The target was 5-formyltetrahydrofolate cyclo-ligase from Oscillospiraceae.

Target sequence: MSSRELTGQQKKALRTEMMHLRREMPFAVRAAADHAIADAVLASPEYAAAKQVFAYVSMPHEVGTRELLARMLADGKTVGLPVCEMQTHTMLFYRLDSMTELVSGAYRIPVPPVSPERLLHPAADTLMLVPMLAFDGDGYRLGAGGGYYDRYLAANRVQTIGICYAACRQAQLPHDEYDRTLTCCVTEQKREDFYGRSE

Starting nanobody, numbered sequentially along the chain: QVQLVESGGGLVQAEGSLRLSCLVSGDIFSNYNMGWYRQAPGKQREFVARINFFGSTDYADSVRGRFTISKDNSKKTLYLQMGSLQPEDTAVYYCRLNVNRIYWGQGTQVTVSS

Computed backbone of the complex, before any changes:
Amino acid sequence: MSSRELTGQQKKALRTEMMHLRREMPFAVRAAADHAIADAVLASPEYAAAKQVFAYVSMPHEVGTRELLARMLADGKTVGLPVCEMQTHTMLFYRLDSMTELVSGAYRIPVPPVSPERLLHPAADTLMLVPMLAFDGDGYRLGAGGGYYDRYLAANRVQTIGICYAACRQAQLPHDEYDRTLTCCVTEQKREDFYGRSE
Amino acid sequence: QVQLVESGGGLVQAEGSLRLSCLVSGDIFSNYNMGWYRQAPGKQREFVARINFFGSTDYADSVRGRFTISKDNSKKTLYLQMGSLQPEDTAVYYCRLNVNRIYWGQGTQVTVSS
């Protein structure tokens, strides 16, 4: 009946498919892709202009970021990592000073030390790396389903680069009026700029 | 809020030239990518040319070599220089911007007489 209900059902099915695809990727292929993506982010003009980077610590199904995080810290960037509140679907970014500060957890999101002194705010020189389960050529993305990045981008103005494996690119993603576009992304194969659909 | 206002359209004879402009107003908080699209009567809107924030361009095959997209970031203005115009180029031309969301202008009419 409603197009929003159909879009939601299509997104759920696609998330399942994309997570399965990532779990089936051979370790060596994934490791090489993660390294290539890190190189592409570090070579981007957005990264060169940024003094502060809002990133994420990758879960098993995400593009791996541990190498990228270590390299950004070594470059002297201020690195922020998200701490999510599941009940409100809100996300705040806290400074990571060293990879050794991460608190290890099971499948819950690893976090930096949380304190008021570490809270970061987006600024003109902030670059946000946005994890994507899938994306299309128009700049729409599929996230894990919690809506954290969509809510954050709706409420906060920040430069972005989407991050995804090339195999997860789709011809066209389902979307509605609440979905935001990105302006670019990197995969292990290339950087892609997004201009939106002609409609 | 972001708004796009196209200008520079009008009536021109075949083989003539026009320069379209698109002024971007409102607060822009990040790099943005832009393009020109057009819609002739009874046809679907089609891609004409695009330019990313850093100046990399791409063109539809039907206009490559005749049209030049450019921009002036300091004036927040996008341009389309159209040369060797033909009656088939007659359409409403739309400016488009992507900055975490897609914005369209209202369009400007280009009419090429034979």

Every structure and binding outcome here was predicted, and none was measured.

The first design combined N33V in the binder's CDR1 with N98I in CDR3. N33 had hydrogen-bonded to the backbone of target T183 and F194 and rested against Y195, while N98 had bonded to target T181 and the backbone of L182 and F194. Predicted affinity decreased sharply from the start, and the binder could no longer be placed reliably. Valine and isoleucine side chains cannot make an amide's hydrogen bonds, which was the likely problem, though either edit could have been responsible.

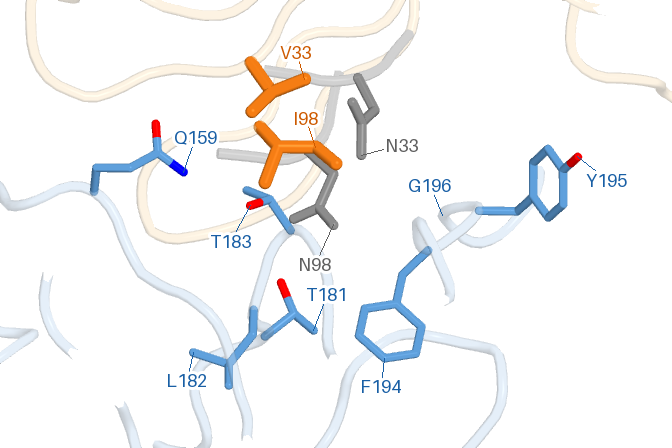
Binder edits N98I and N33V, with old side chains in gray and new ones in orange, beside target Q159, T181 to T183 and F194 to G196 in blue. Each close-up shows one of several predicted models, with close polar atoms joined by dashes; the discussion ignores those that don't recur across predictions.

The next design made S30W and I51F. Binder S30 had only grazed target V158 and Q159, and I51, in CDR2, had no consistent partner on the target. The pair scored far below the starting design and gave no dependable binding mode. Both edits added bulk, which might have crowded the interface or disturbed the nanobody itself.

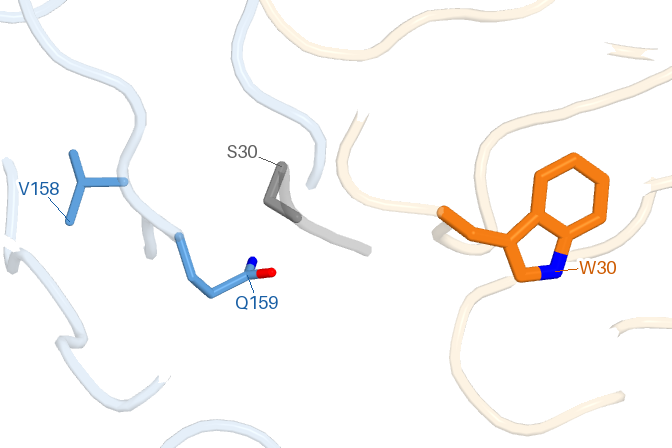
S30W near target V158 and Q159, with the variant overlaid on the earlier pose.

N31D and N98D turned two binder amides into acids. N31 had lain against target Q159 and bonded to it through its own backbone, while N98 had held target T181, L182 and F194. These edits were expected to reduce affinity greatly relative to the start. No convincing complex emerged. An aspartate side chain cannot donate hydrogen bonds to backbone carbonyls and is costly to bury, so N98D was a plausible cause, but it was not separated from N31D.

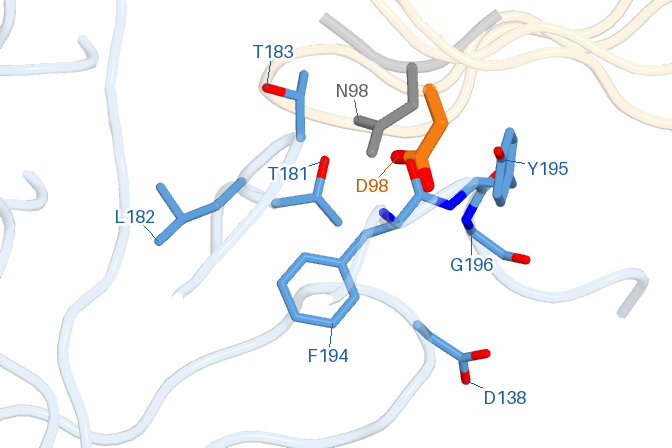
N98D among target D138, T181 to T183 and F194 to G196, with the variant overlaid on the earlier pose.

I51F was then made alone, replacing the binder isoleucine that had no lasting contact with the target. This design was far inferior to the start by the score, again with no trustworthy placement. Target contacts did not explain it. This position usually faces into a nanobody's core, so the ring may have displaced CDR2. Because I51F was enough by itself, the earlier pairing said little about S30W.

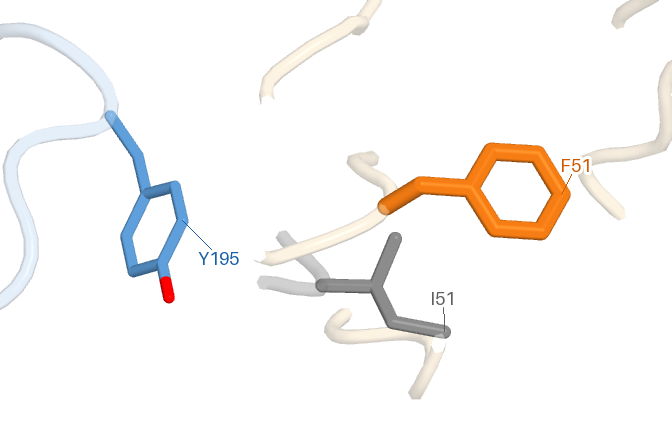
Binder edit I51F, shown with target Y195.

F29W and F54Y changed two of the binder's aromatic rings. F29, in CDR1, had leaned on target R157, and F54, in CDR2, on the target's helical P45 and E46. Predicted affinity increased, and this became the best design so far. W29 reached target V158 as well as R157, Y54 kept the helix contacts and added a hydrogen bond to E46, and binder N33 gained contact with target F194. The broader ring and the added hydroxyl each extended an existing interaction, so either or both could have helped.

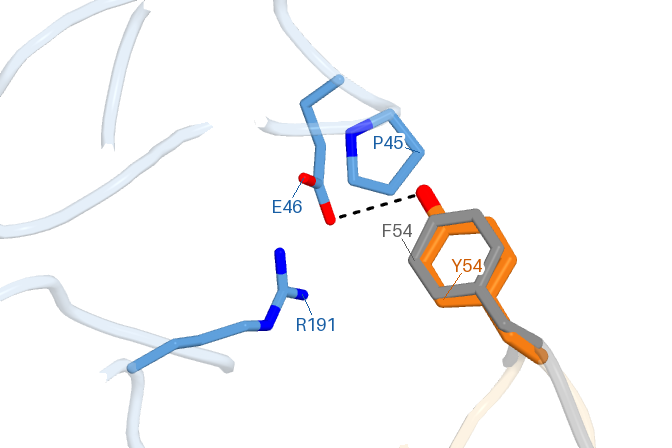
F54Y beside target P45, E46 and R191.

On that background came N52Y and Y54H, both in CDR2. N52 had hydrogen-bonded to target D193 and sat against it and Y195, while Y54 had engaged target P45 and E46. The design scored far below the best so far, and its position on the target was uncertain. Tyrosine may have been too large for the site of N52, and the shorter histidine may have missed the bond to target E46.

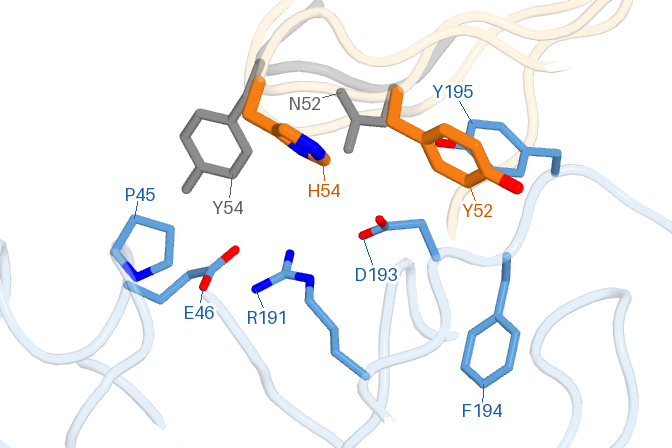
N52Y and Y54H near target P45, E46, R191 and D193 to Y195, with the variant overlaid on the earlier pose.

Another design paired R50V with N98G. Binder R50 had lain along target Y195 and hydrogen-bonded to S198. Binder N98 had bonded to target T181 and the backbone of D138, L182 and F194. Predicted affinity decreased steeply, with no reliable complex to inspect. Glycine removed the amide altogether and valine lacked arginine's reach, so the binder probably lost its hold on this part of the target. Every replacement of N98 had fared badly, though always alongside another edit.

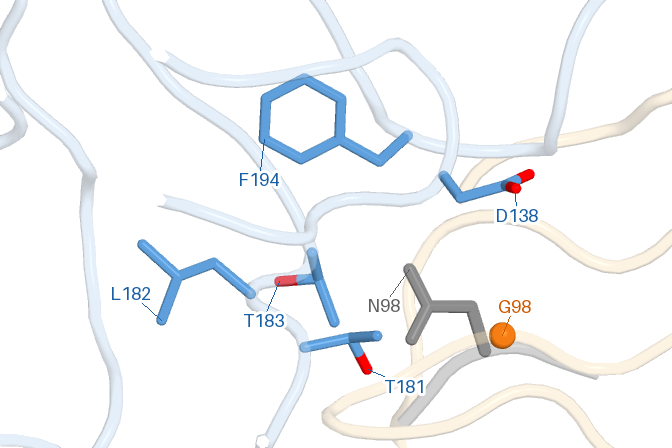
N98G with target D138, T181 to T183 and F194, with the variant overlaid on the earlier pose.

S56G removed a CDR2 side chain that had only brushed target Y195. Predicted affinity was essentially unchanged, and the edit was not kept. G56 made no regular contact with the target, suggesting that the serine's light touch had contributed little.

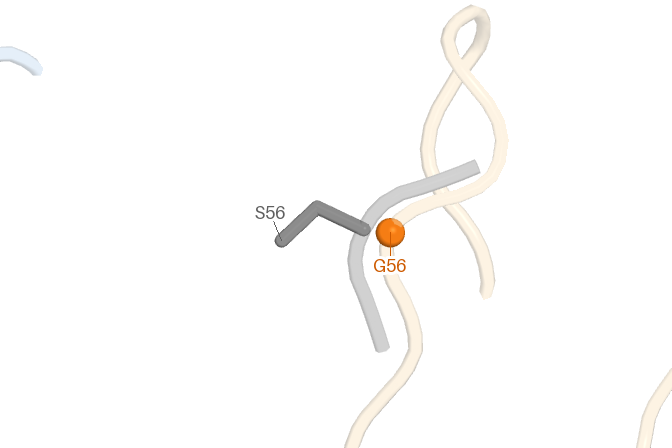
Binder edit S56G, with no target residue near enough to be drawn.

I102L altered a CDR3 residue that had nestled against target D138, Y140 and T181. It was expected to enhance affinity greatly, and it joined W29 and Y54 in the best design so far. L102 kept those partners and added target G196, while the binder's framework Y37 came against target R197. Binder R96 lost a salt bridge to target D138 and a bond to the Y195 backbone, and binder N33 no longer pressed against target F194. Moving the side chain's branch outward apparently improved the fit enough to outweigh those losses.

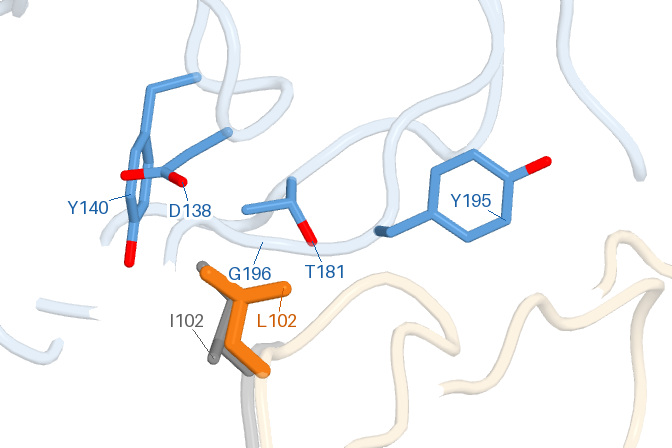
I102L among target D138, Y140, T181, Y195 and G196.

W29I and L102N were tried together. Binder W29 had covered target R157 and V158, and L102 had contacted target D138, Y140, T181 and G196. By the score, the result was far inferior to the best design so far. I29 retained only R157, and N102 merely skimmed the target. Binder D27 also lost its salt bridge to target R157, although binder S30 and N31 gained contacts with target Q159. The likely cost was poorer nonpolar contact, from a smaller side chain at one site and a polar one at the other.

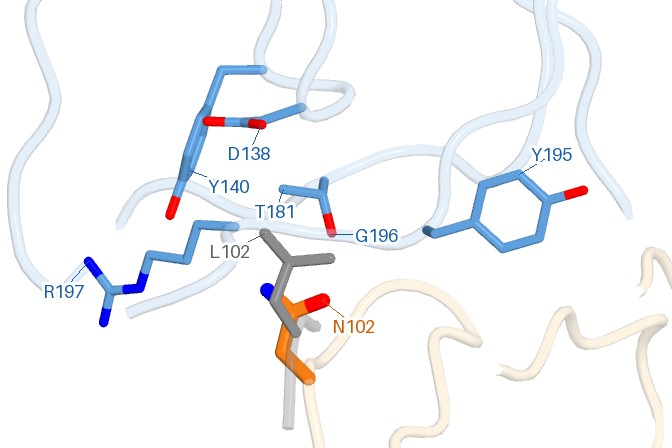
L102N with target D138, Y140, T181 and Y195 to R197.

S30N and Y54E came next. Binder S30 had lightly touched target Q159, while Y54 had rested on target P45 and E46 and hydrogen-bonded to the latter. Predicted affinity decreased by a wide margin. Neither new residue held a steady contact, and binder W29 slipped off target V158. Losing the ring and bringing a negative charge toward target E46 offered a reasonable explanation, though S30N may have shared the blame.

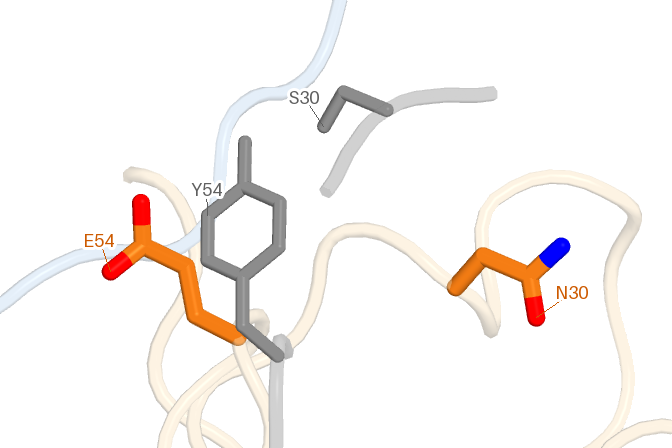
Y54E and S30N, with the old binder overlaid on the new pose and no target residue near enough to be drawn.

G55D in CDR2 was combined with V99A in CDR3. G55 had no persistent target contact, and V99 had just reached target T183. This design scored above the best so far, and both edits were carried forward. Neither D55 nor A99 consistently touched the target, so the contacts did not explain the gain. An effect on loop shape was possible, but could not be assigned to either edit.

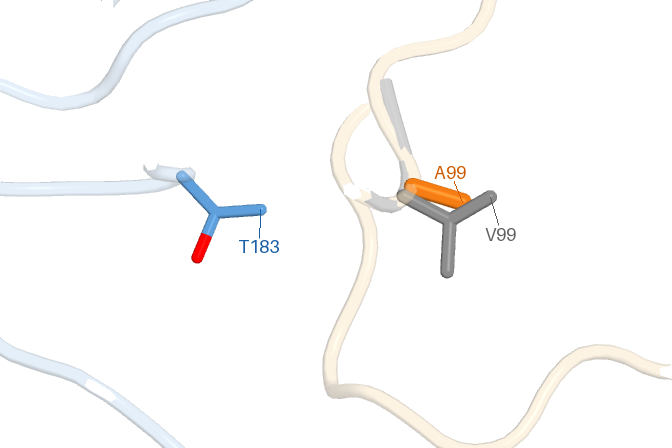
V99A beside target T183.

W29V and Y54A replaced the binder's tryptophan against target R157 and V158 and its tyrosine against target P45 and E46. The pair was expected to reduce affinity and was set aside. V29 touched only R157, A54 no longer held the helix, and binder N100 lost a bond to the backbone of target T181. New contacts appeared from binder D27, R45 and F53 to target R157, S198 and P45, respectively. These may have cushioned the loss of aromatic surface without making up for it.

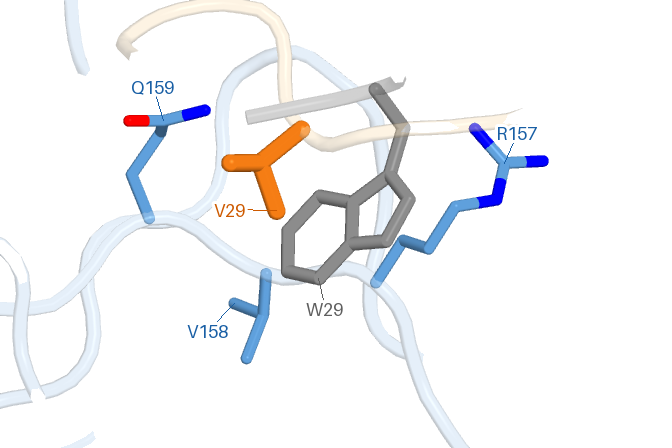
W29V near target R157, V158 and Q159.

N100D and L102W both lay in CDR3. N100 had hydrogen-bonded to the backbone of target T181, and L102 had fitted against target D138, T181 and G196. The design scored far below the best so far. Yet D100 kept backbone bonding to T181 and formed a salt bridge with target R180, while W102 bonded to the target's D138 backbone and spread over Y140 and F194 to G196. Binder F47 and R50 gained contacts too, but binder Y37 lost its hold on target G196, R197 and S198. The large indole may have shifted that loop away from the framework, although a penalty for burying D100 could not be excluded.

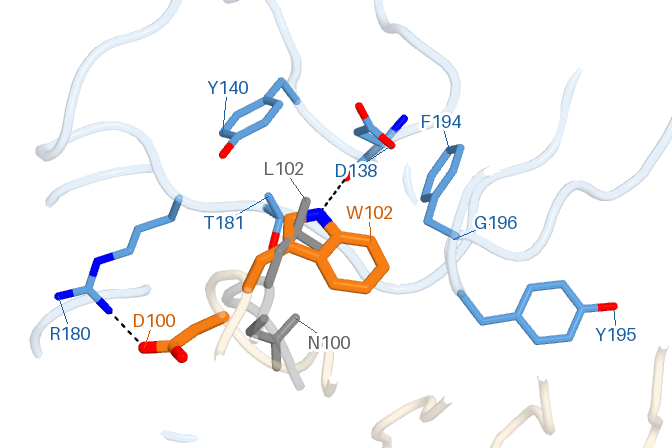
L102W and N100D among target D138, Y140, R180, T181 and F194 to G196.

S30D was made alone, at the binder serine that had glancing contact with target Q159. Predicted affinity decreased relative to the best design so far. D30 found no stable partner, binder N31 lost its backbone bond to Q159, and the backbones of binder D27 and I28 gained bonds to target R157. The carboxylate seemed to have nudged CDR1 into a less favorable arrangement.

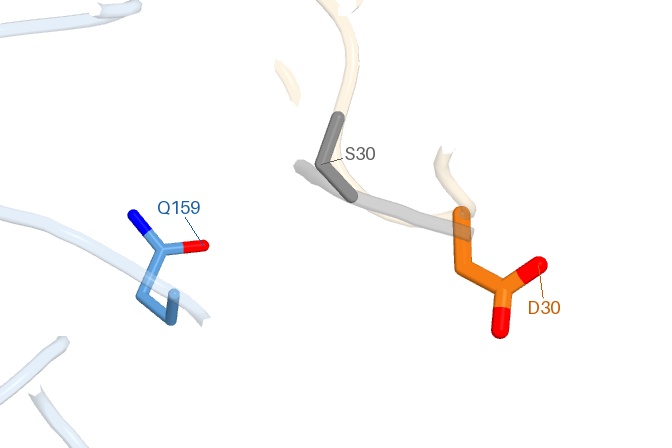
S30D beside target Q159.

The best design overall carried F29W, F54Y, G55D, V99A and I102L. It scored far above the start, and its interface was predicted with confidence.

Final sequence: QVQLVESGGGLVQAEGSLRLSCLVSGDIWSNYNMGWYRQAPGKQREFVARINFYDSTDYADSVRGRFTISKDNSKKTLYLQMGSLQPEDTAVYYCRLNANRLYWGQGTQVTVSS

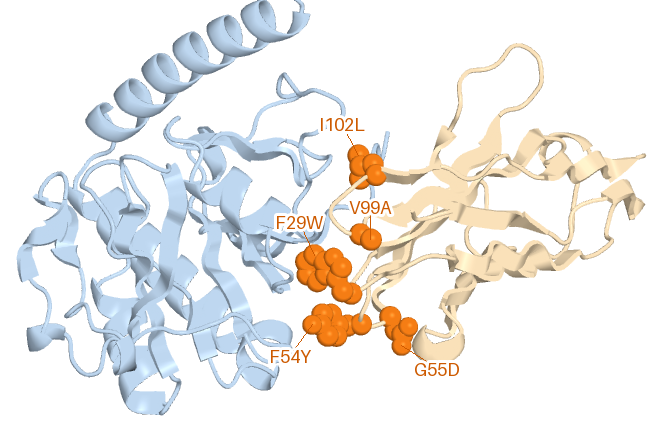
The whole final complex, with the target in pale blue, the binder in pale orange and the side chains that differ from the start as orange spheres.

Against this target, the predictions favored small, neutral hydrogen-bonding side chains at the heart of the interface. Binder N33 and N98 bonded to the target backbone across L182, T183 and F194, binder N100 to target T181, and binder N52 to target D193, with binder R50 lying against target Y195. Designs that replaced these residues all scored far lower, although each carried a second edit. The clearest single preference was leucine at binder position 102, against target D138, T181 and G196, accompanied by contact between framework Y37 and the target's G196 to S198 loop. Isoleucine there was much less favored, as were the paired designs containing asparagine or tryptophan.

Around this center, the predictions favored large aromatics, with binder W29 over target R157 and V158, and binder Y54 on target P45 and E46, hydrogen-bonded to the glutamate. They argued against shrinking both rings, placing phenylalanine at binder position 51, or adding an acid at position 30 and probably 54. Binder D55 and A99 were favored as a pair for reasons the contacts did not reveal, and new contacts, even a salt bridge, did not guarantee higher predicted affinity.